The target, a transcriptional repressor from a Cloacimonadota bacterium, possibly one domain of it: MINKYIETLQKHGLKRTPKRLEVLRILSEESAYISPQKLHVLLKEKFLKIGLPTVYRILQQFQNIGIVTSIQQDDNQLYYYLCDCVEKHHHFICRKCHKVSCLTYCDFDNIKQLVADQLDSLAETHVLQIEGLCKECLES

The starting design, a 63-residue minibinder: PSLAEMLERMVRERGVLRVRVRRVGRTLYIRAEAEDMEEAERMERIIMRAMREFIEEIARRRQ

Predicted structure:
């Protein structure tokens, strides 16, 4: 649902521009990670003169506020996806179809509190990305 | 060793061998490879237990 991402934009002082909204729409319809080049092609369907630098800028802005995450693949290319597991950031990524889903570990709050209480100089958050074959790709 | 290297080693010691940990700003990125979703779910539990013990070890050493 796009509304939570729009609320996150507003919380961080990012205006709801037509280009930002279209990026969110495209990413929300993609269940798999996407390259900036593919995103650029899809955006040009509505914004004929949009440049690739603008696409990178929007993705960087969205990553900075936590609504997209990137993954580097074997070709050294960065790909991007919407972070649908807002609090946990634990993702399973299918190696074959590239679809992204949330892992379901339920004990995350204890780790978050422990970091906050004891390790003020460490990273405040983490992102976990595990690649493997999803059930659909295993069965086909 | 860096904090990322320490966590990576502790995760490997618990049997998740294909793991990389890197720090970007104030975020630790943990990336691992599994064969399928069932193994990934097991790995998630192992990694998070390793993370808890890592944090506790660092806190102990800073005493």
């Amino acid at each position: 649902m796009i509304n939570k991402y729009i609320e996150t934009l507003q919380k961080h002082g990012l205006k709801r521009t037509p280009k930002r909204l279209e990026v969110l729409r495209i990413l929300s319809e993609e269940s798999a990670y996407i390259s900036p080049q593919k995103l650029h092609v899809l955006l040009k369907e509505k914004f004929l003169k949009i440049g690739l630098p603008t696409v990178y800028r929007i993705l960087q802005q969205f990553q900075n506020i936590g609504i997209v995450t990137s993954i580097q693949q074997d070709d050294n290319q960065l790909y991007y996806y919407l972070c649908d597991c807002v609090e946990k950031h634990h993702h399973f990524i299918c190696r074959k179809c590239h679809k992204v889903s949330c892992l379901t570990y339920c004990d995350f709050d204890n780790i978050k509190q422990l970091v906050a209480d004891q390790l003020d100089s460490l990273a405040e958050t983490h992102v976990l990305q595990i690649e493997g074959l999803c059930k659909e790709c295993l069965e086909s | 060793p860096s904090l990322a290297e320490m966590l990576e080693r502790m995760v490997r010691e618990r049997g998740v061998l294909r793991v990389r940990v890197r720090r970007v700003g104030r975020t630790l990125y943990i990336r691992a490879e599994a064969e399928d979703m069932e193994e990934a779910e097991r790995m998630e539990r192992i990694i998070m237990r390793a993370m808890r013990e890592f944090i506790e070890e660092i806190a102990r050493r800073r005493q």

The binder's second strand pairs with the target strand running from Thr125 to Glu131. Its second helix lies across target Phe92, His90, Leu128 and Ile130 and reaches the target helix bearing Ile111, Leu114 and Val115. All structures and outcomes here are inferred by computation, not measured.

Each mutant carries substitutions in the binder and is compared with the parent sequence, the best design so far. Substitutions carry forward only when a mutant outranks its parent.

Problem: Predict the consequence of E41K+R62M for target engagement.

Solution: Probably no change. Both positions are in the second helix. Glu41 only grazes target Leu103 and Thr104, and Lys41 has no steady contact. Arg62 brushes target Leu119 to Ser121, while Met62 brushes Gln118 and Leu122. Such marginal contacts apparently contribute little.

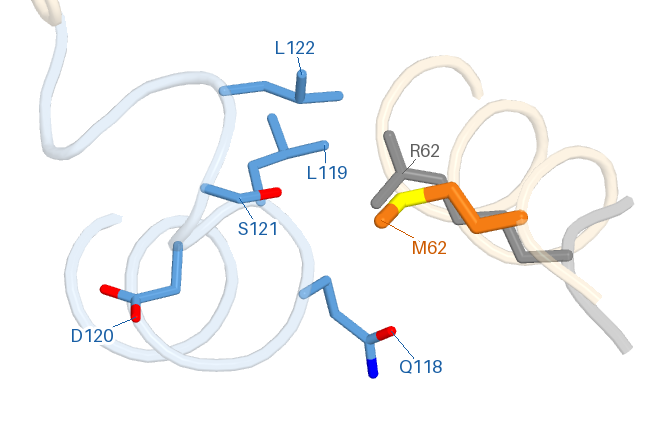
R62M beside target Gln118 to Leu122, with the old side chain gray, the new one orange and target residues blue. Here and below, any dashes link polar atoms that lie close in one sampled model; a bond that most other predictions lack is treated as absent in the text.

Problem: Is L3F+M37V predicted to bind more tightly, and so worth synthesizing?

Solution: Probably not; predicted binding is about unchanged. In the first helix, Phe3 keeps leucine's contact with target Leu122 and adds Leu119. In the second, Val37 rests on target Phe92 as methionine does. Both stay hydrophobic, which may explain the tolerance.

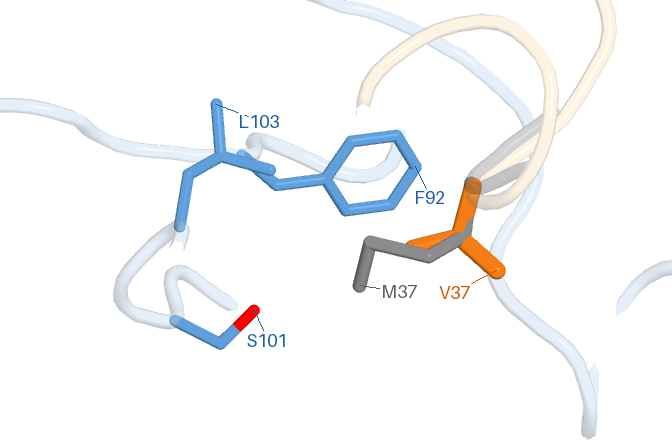
M37V with target Phe92, Ser101 and Leu103.

Problem: Would R26Y+A32H be expected to compromise the binder's hold?

Solution: Yes, the predicted hold is far weaker. Loop residue Arg26 has a salt bridge and backbone hydrogen bond with target Glu124, whereas Tyr26 merely grazes Thr125. His32 retains alanine's backbone bonds to target Gln129 and Glu131, but binder Met43 stops packing against target Ile130. A displaced loop or crowding by histidine could be responsible.

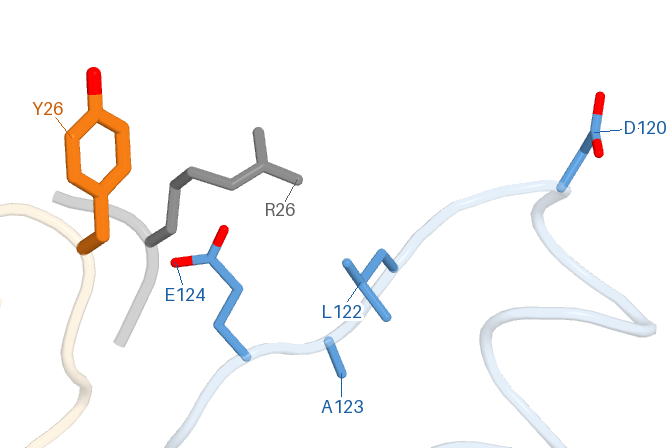
R26Y with target Leu122, Ala123 and Glu124.

Problem: Is M37Y+A40W a good or bad idea for binding?

Solution: Bad; predicted binding drops sharply. In the parent's second helix, Met37 and Ala40 both touch target Phe92, and Ala40 also meets Ile130. The mutant cannot be placed reliably on the target. Tryptophan plausibly overfills alanine's small space, though Tyr37 may contribute.

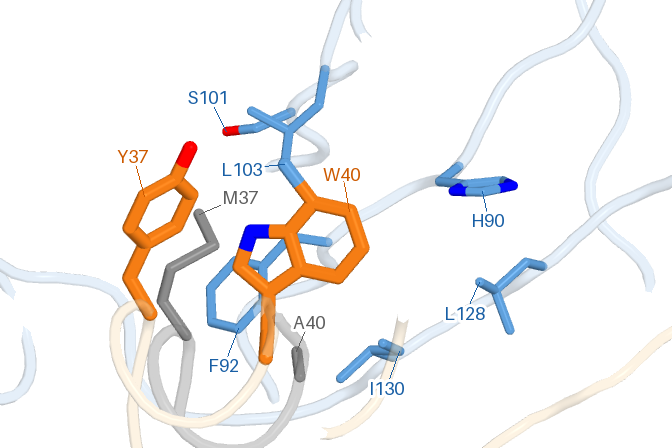
M37Y+A40W with target Phe92, Leu103 and Ile130.

Problem: Suppose R31Y+M48F is introduced. What happens to binding?

Solution: It is predicted to stay put. On the pairing strand, Tyr31 keeps contact with target Ile71, loses arginine's hydrogen bonds to Gln72 and Gln73, and replaces the Glu131 salt bridge with a hydrogen bond. Helical Phe48 keeps target Ile111 but trades His90 for Tyr105 and Asp107. These exchanges seem to balance.

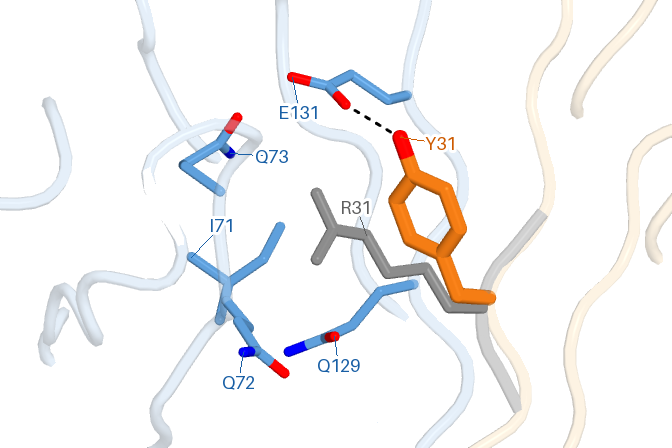
R31Y with target Ile71, Gln129 and Glu131.

Problem: Briefly, how does A34N+A40G affect binding?

Solution: It severely impairs predicted binding, leaving no reliable arrangement of the complex. In the parent, the backbone of loop residue Ala34 bonds to target Arg95 and Glu131. Asparagine might disturb that loop, while Gly40 removes a methyl group from target Phe92 and Ile130 and may loosen the helix.

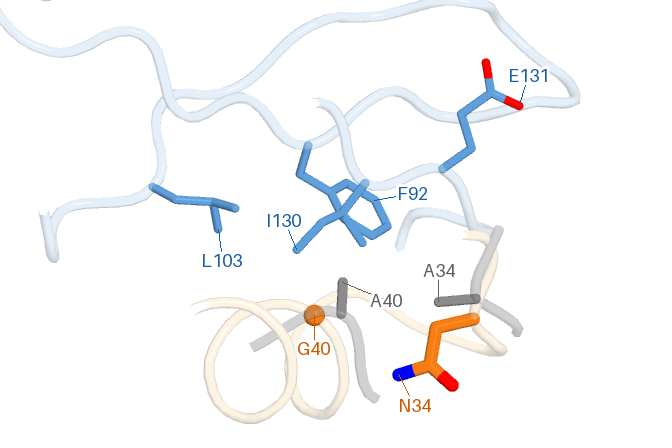
A34N+A40G with target Phe92, Ile130 and Glu131.

Problem: Predict the consequence of A32T+M43Q for target engagement.

Solution: Probably no change. Thr32 preserves the strand's backbone bonds and adds packing against target Ile130, which helical Gln43 touches more lightly than methionine does. One contact may compensate for the other.

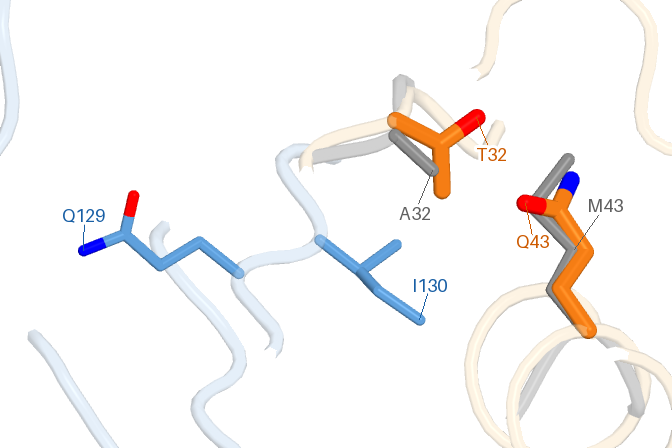
A32T+M43Q with target Gln129 and Ile130.

Problem: Is I47V+E56Q predicted to bind more tightly, and so worth synthesizing?

Solution: Probably not; predicted binding is similar. In the second helix, the shorter Val47 nearly loses isoleucine's contact with target Leu128, and Gln56 gives up glutamate's faint touch on Leu114. Neither loss appears costly.

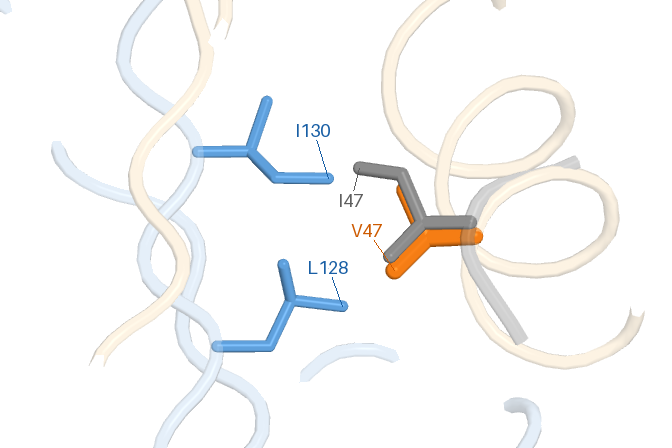
I47V with target Leu128 and Ile130.

Problem: Would F54Y+R62E be expected to compromise the binder's hold?

Solution: Unlikely; the predicted hold stays about the same. Neither aromatic residue at helix position 54 steadily touches the target, and Glu62 loses only arginine's glancing contacts. Tolerance of charge reversal suggests that position 62 is peripheral.

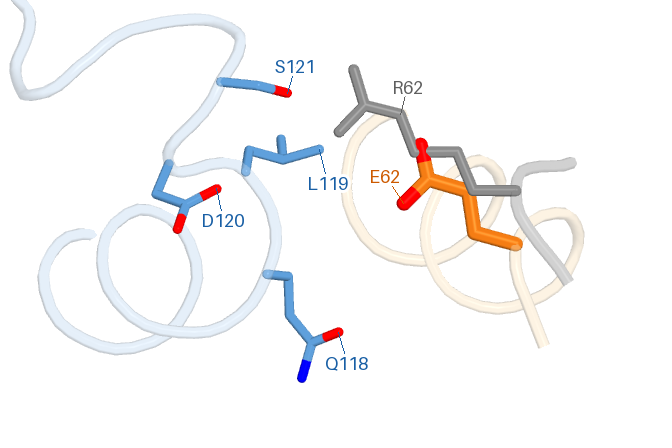
R62E with target Leu119, Asp120 and Ser121.

Problem: Is R31H+R52L a good or bad idea for binding?

Solution: Good; predicted affinity rises, and this mutant becomes the parent sequence. His31 packs against target Ile71 and Glu131, with a hydrogen bond replacing arginine's salt bridge to the latter. Where Arg52 only skims the target helix, Leu52 settles against Ile111, Leu114 and Val115. Matching that hydrophobic patch plausibly helps, although neither substitution is tested alone. Binder Glu44 also gains a salt bridge to target Lys112, and binder Tyr29 a hydrogen bond to target Gln63.

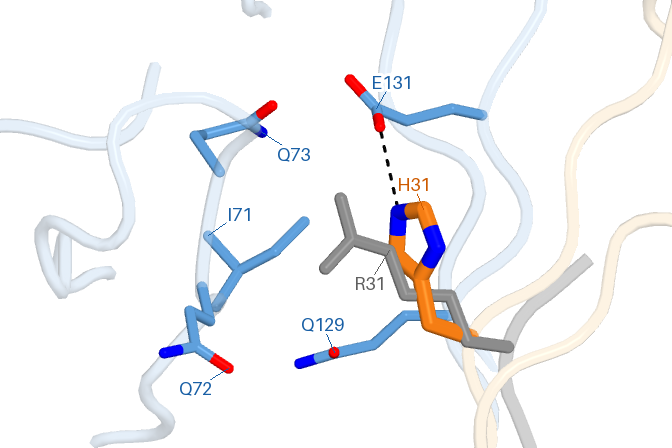
R31H with target Ile71, Gln129 and Glu131.

Problem: Suppose R22H+M37F is introduced. What happens to binding?

Solution: It is expected to hold steady. On the first strand, His22 loses arginine's light contacts with target Ser70, Gln72 and Leu78. Phe37 keeps target Phe92 and adds Leu103. Since an aromatic ring fits here, suspicion for the M37Y+A40W result shifts toward tryptophan.

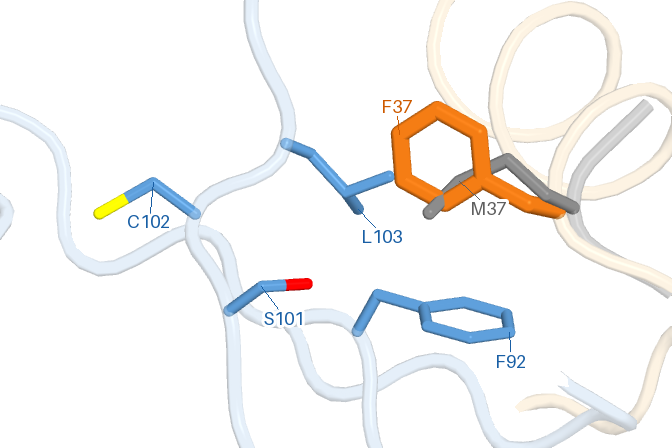
M37F with target Phe92 and Leu103.

Problem: Briefly, how does Y29H+D36T affect binding?

Solution: It impairs predicted binding. On the pairing strand, His29 still touches target Val127 but loses tyrosine's hydrogen bond to Gln63. Loop residue Thr36 meets target Leu138 more fully than aspartate does, while the binder loses its salt bridge to target Lys112. Histidine may be too polar a partner for Val127, though its effect is not isolated.

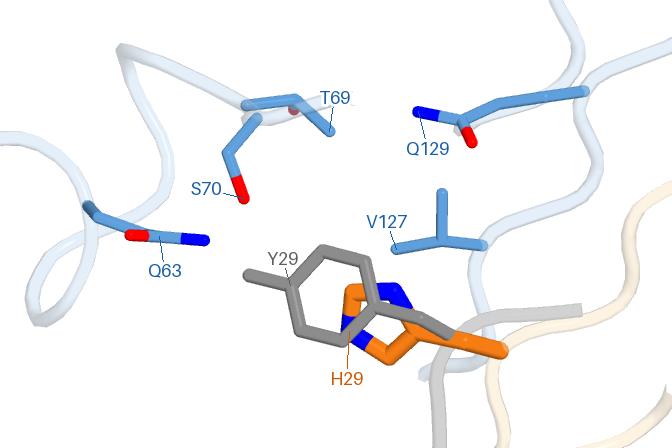
Y29H with target Gln63, Val127 and Gln129.

Problem: Predict the consequence of R26M+E33S for target engagement.

Solution: Probably no change. Met26 loses the salt bridge to target Glu124 but keeps Ala123 packing and a backbone bond to Thr125. On the strand, Ser33 removes a negative charge near target Glu131. Either these effects cancel or neither charge matters much.

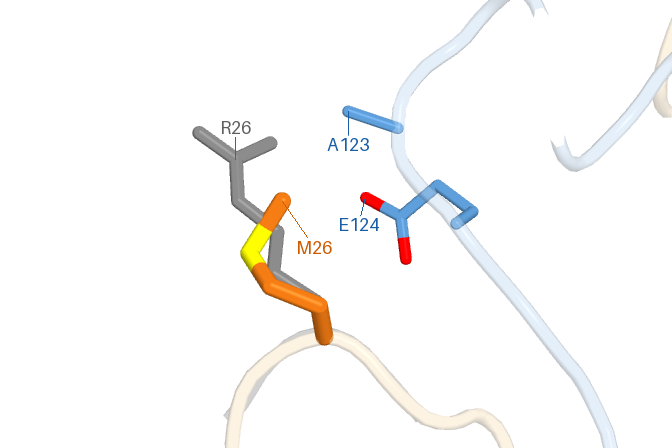
R26M with target Ala123 and Glu124.

Problem: Is L28Q+I30Y predicted to bind more tightly, and so worth synthesizing?

Solution: No, it is predicted to bind more weakly. Both strand positions keep their backbone bonds, and Tyr30 adds target His126 to isoleucine's Leu128 contact. However, binder Glu44 loses its salt bridge to target Lys112, and binder Met48 leaves target Lys112 and Val115. Polar Gln28 or bulky Tyr30 may unsettle the neighboring helix.

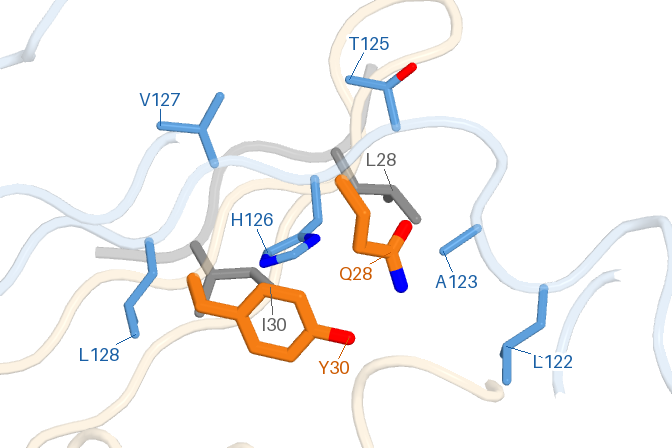
L28Q+I30Y with target His126, Val127 and Leu128.

Problem: Would T27S+Y29T be expected to compromise the binder's hold?

Solution: Yes, the predicted loss is large. Ser27 retains target Thr125 but loses threonine's contact with His126. Thr29 retains target Val127 but loses the Gln63 hydrogen bond. Binder Met51 and Leu52 also shed contacts with the target helix. Two smaller side chains may cover the target strand too thinly.

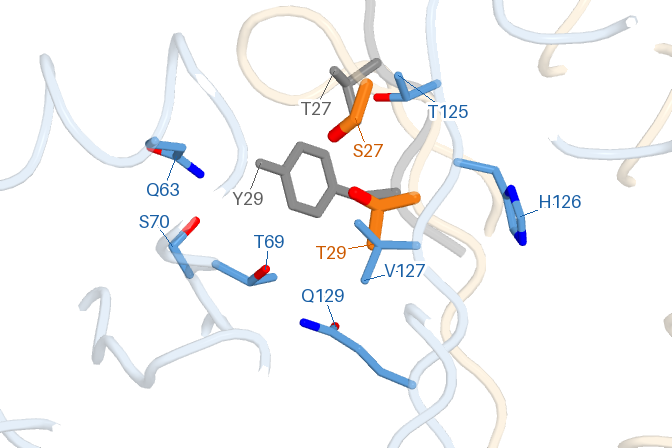
T27S+Y29T with target Gln63, His126 and Val127.

Problem: Is M51A+L52K a good or bad idea for binding?

Solution: Bad; predicted binding drops. Met51 lies against target Val115, Leu119 and His126, whereas Ala51 only grazes Ile111. Lys52 keeps target Ile111 but loses Leu114 and Val115. Shortening one side chain and charging the other likely leaves this hydrophobic surface poorly covered.

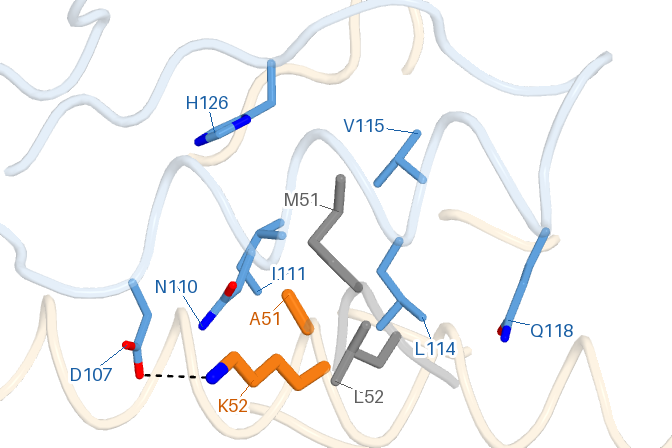
M51A+L52K with target Ile111, Leu114, Val115 and His126.

Problem: Suppose Y29I+R49K is introduced. What happens to binding?

Solution: Predicted binding increases, making this mutant the parent sequence. Ile29 gives up the hydrogen bond to target Gln63 but packs against Val127 and Gln129. Helical Lys49 loses arginine's salt bridge to target Asp109 and most contact with Ile111. Elsewhere, binder Arg22 gains hydrogen bonds to target Ser70, and binder Arg45 meets target Phe108. The Gln63 bond thus looks dispensable. Isoleucine's hydrophobic, strand-favoring side chain may help, but the pair shares the credit.

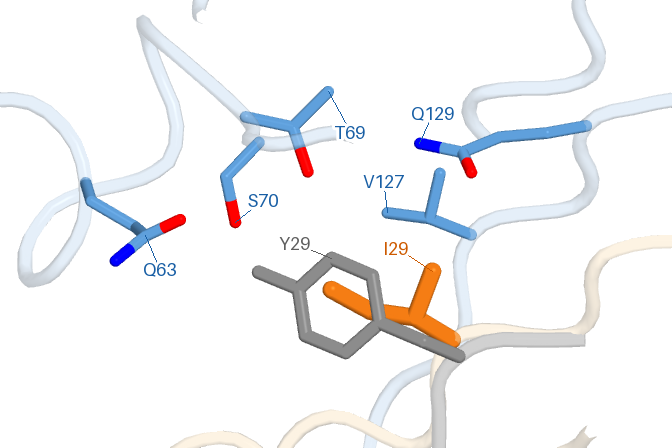
Y29I with target Gln63, Val127 and Gln129.

Problem: Briefly, how does D36N+M48L affect binding?

Solution: Little effect is predicted. Asn36, like aspartate, skims target Phe92, Leu133 and Leu138. Leu48 keeps methionine's contacts with target His90, Ile111 and Val115 and adds Phe108 and Lys112. Binder Ile29 slips off target Val127, possibly offsetting that gain.

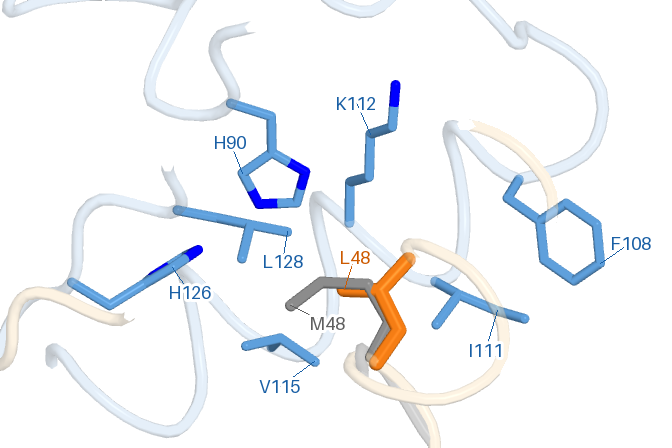
M48L with target His90, Phe108, Ile111 and Val115.

Problem: Predict the consequence of A34R+M37D for target engagement.

Solution: Predicted engagement is much weaker, with no dependable bound position. Arg34 adds bulk and positive charge where alanine's backbone bonds to target Arg95 and Glu131. Asp37 puts a charge where methionine covers target Phe92. Either could be disruptive.

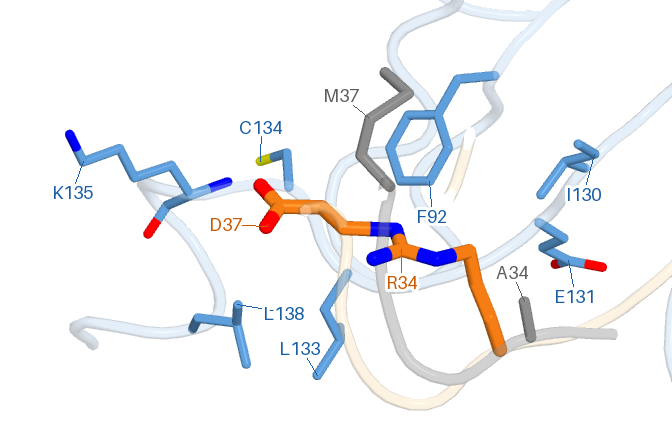
A34R+M37D with target Phe92, Glu131 and Leu133.

The best design overall carries Y29I+R31H+R49K+R52L and is predicted to bind better than the start: PSLAEMLERMVRERGVLRVRVRRVGRTLIIHAEAEDMEEAERMERIIMKAMLEFIEEIARRRQ

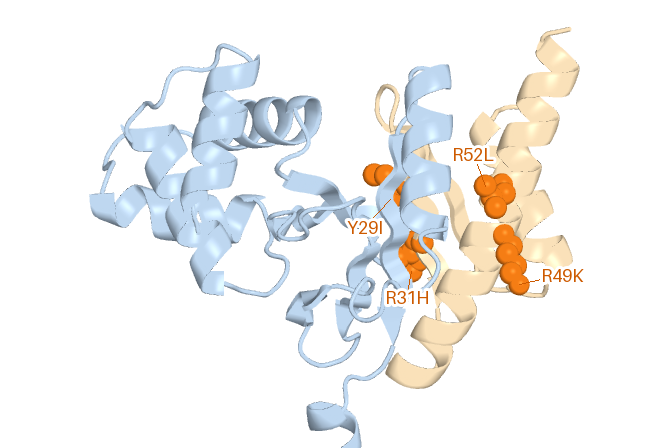
The final complex, with the target pale blue, the binder pale orange and side chains that differ from the start as orange spheres.

The predictions favor a binder whose backbone, from position 26 to 35, pairs with target Thr125 to Leu133. Along that stretch they favor Thr27 against target His126, Leu28 beside Ile30 on target Leu128, and hydrophobic Ile29 over target Val127. His31 suits target Ile71 and Glu131, and position 32 accepts alanine or threonine.

On the second helix, they favor hydrophobic side chains: methionine, valine or phenylalanine at 37 against target Phe92, and methionine or leucine at 48, Met51 and Leu52 against the target helix around Ile111 and Val115. Binder Glu44 supplies polar contacts to target His90 and Lys112, while positions 41, 54, 56 and 62 appear permissive.

The predictions argue for keeping Ala34 and Ala40, since every mutant altering either loses its reliable placement. They also caution against a ring at 32, smaller polar residues at 27 and 29, a shortened side chain at 51, and charges at 37 or 52. Because every substitution is tested in a pair, these position-by-position preferences remain inferences.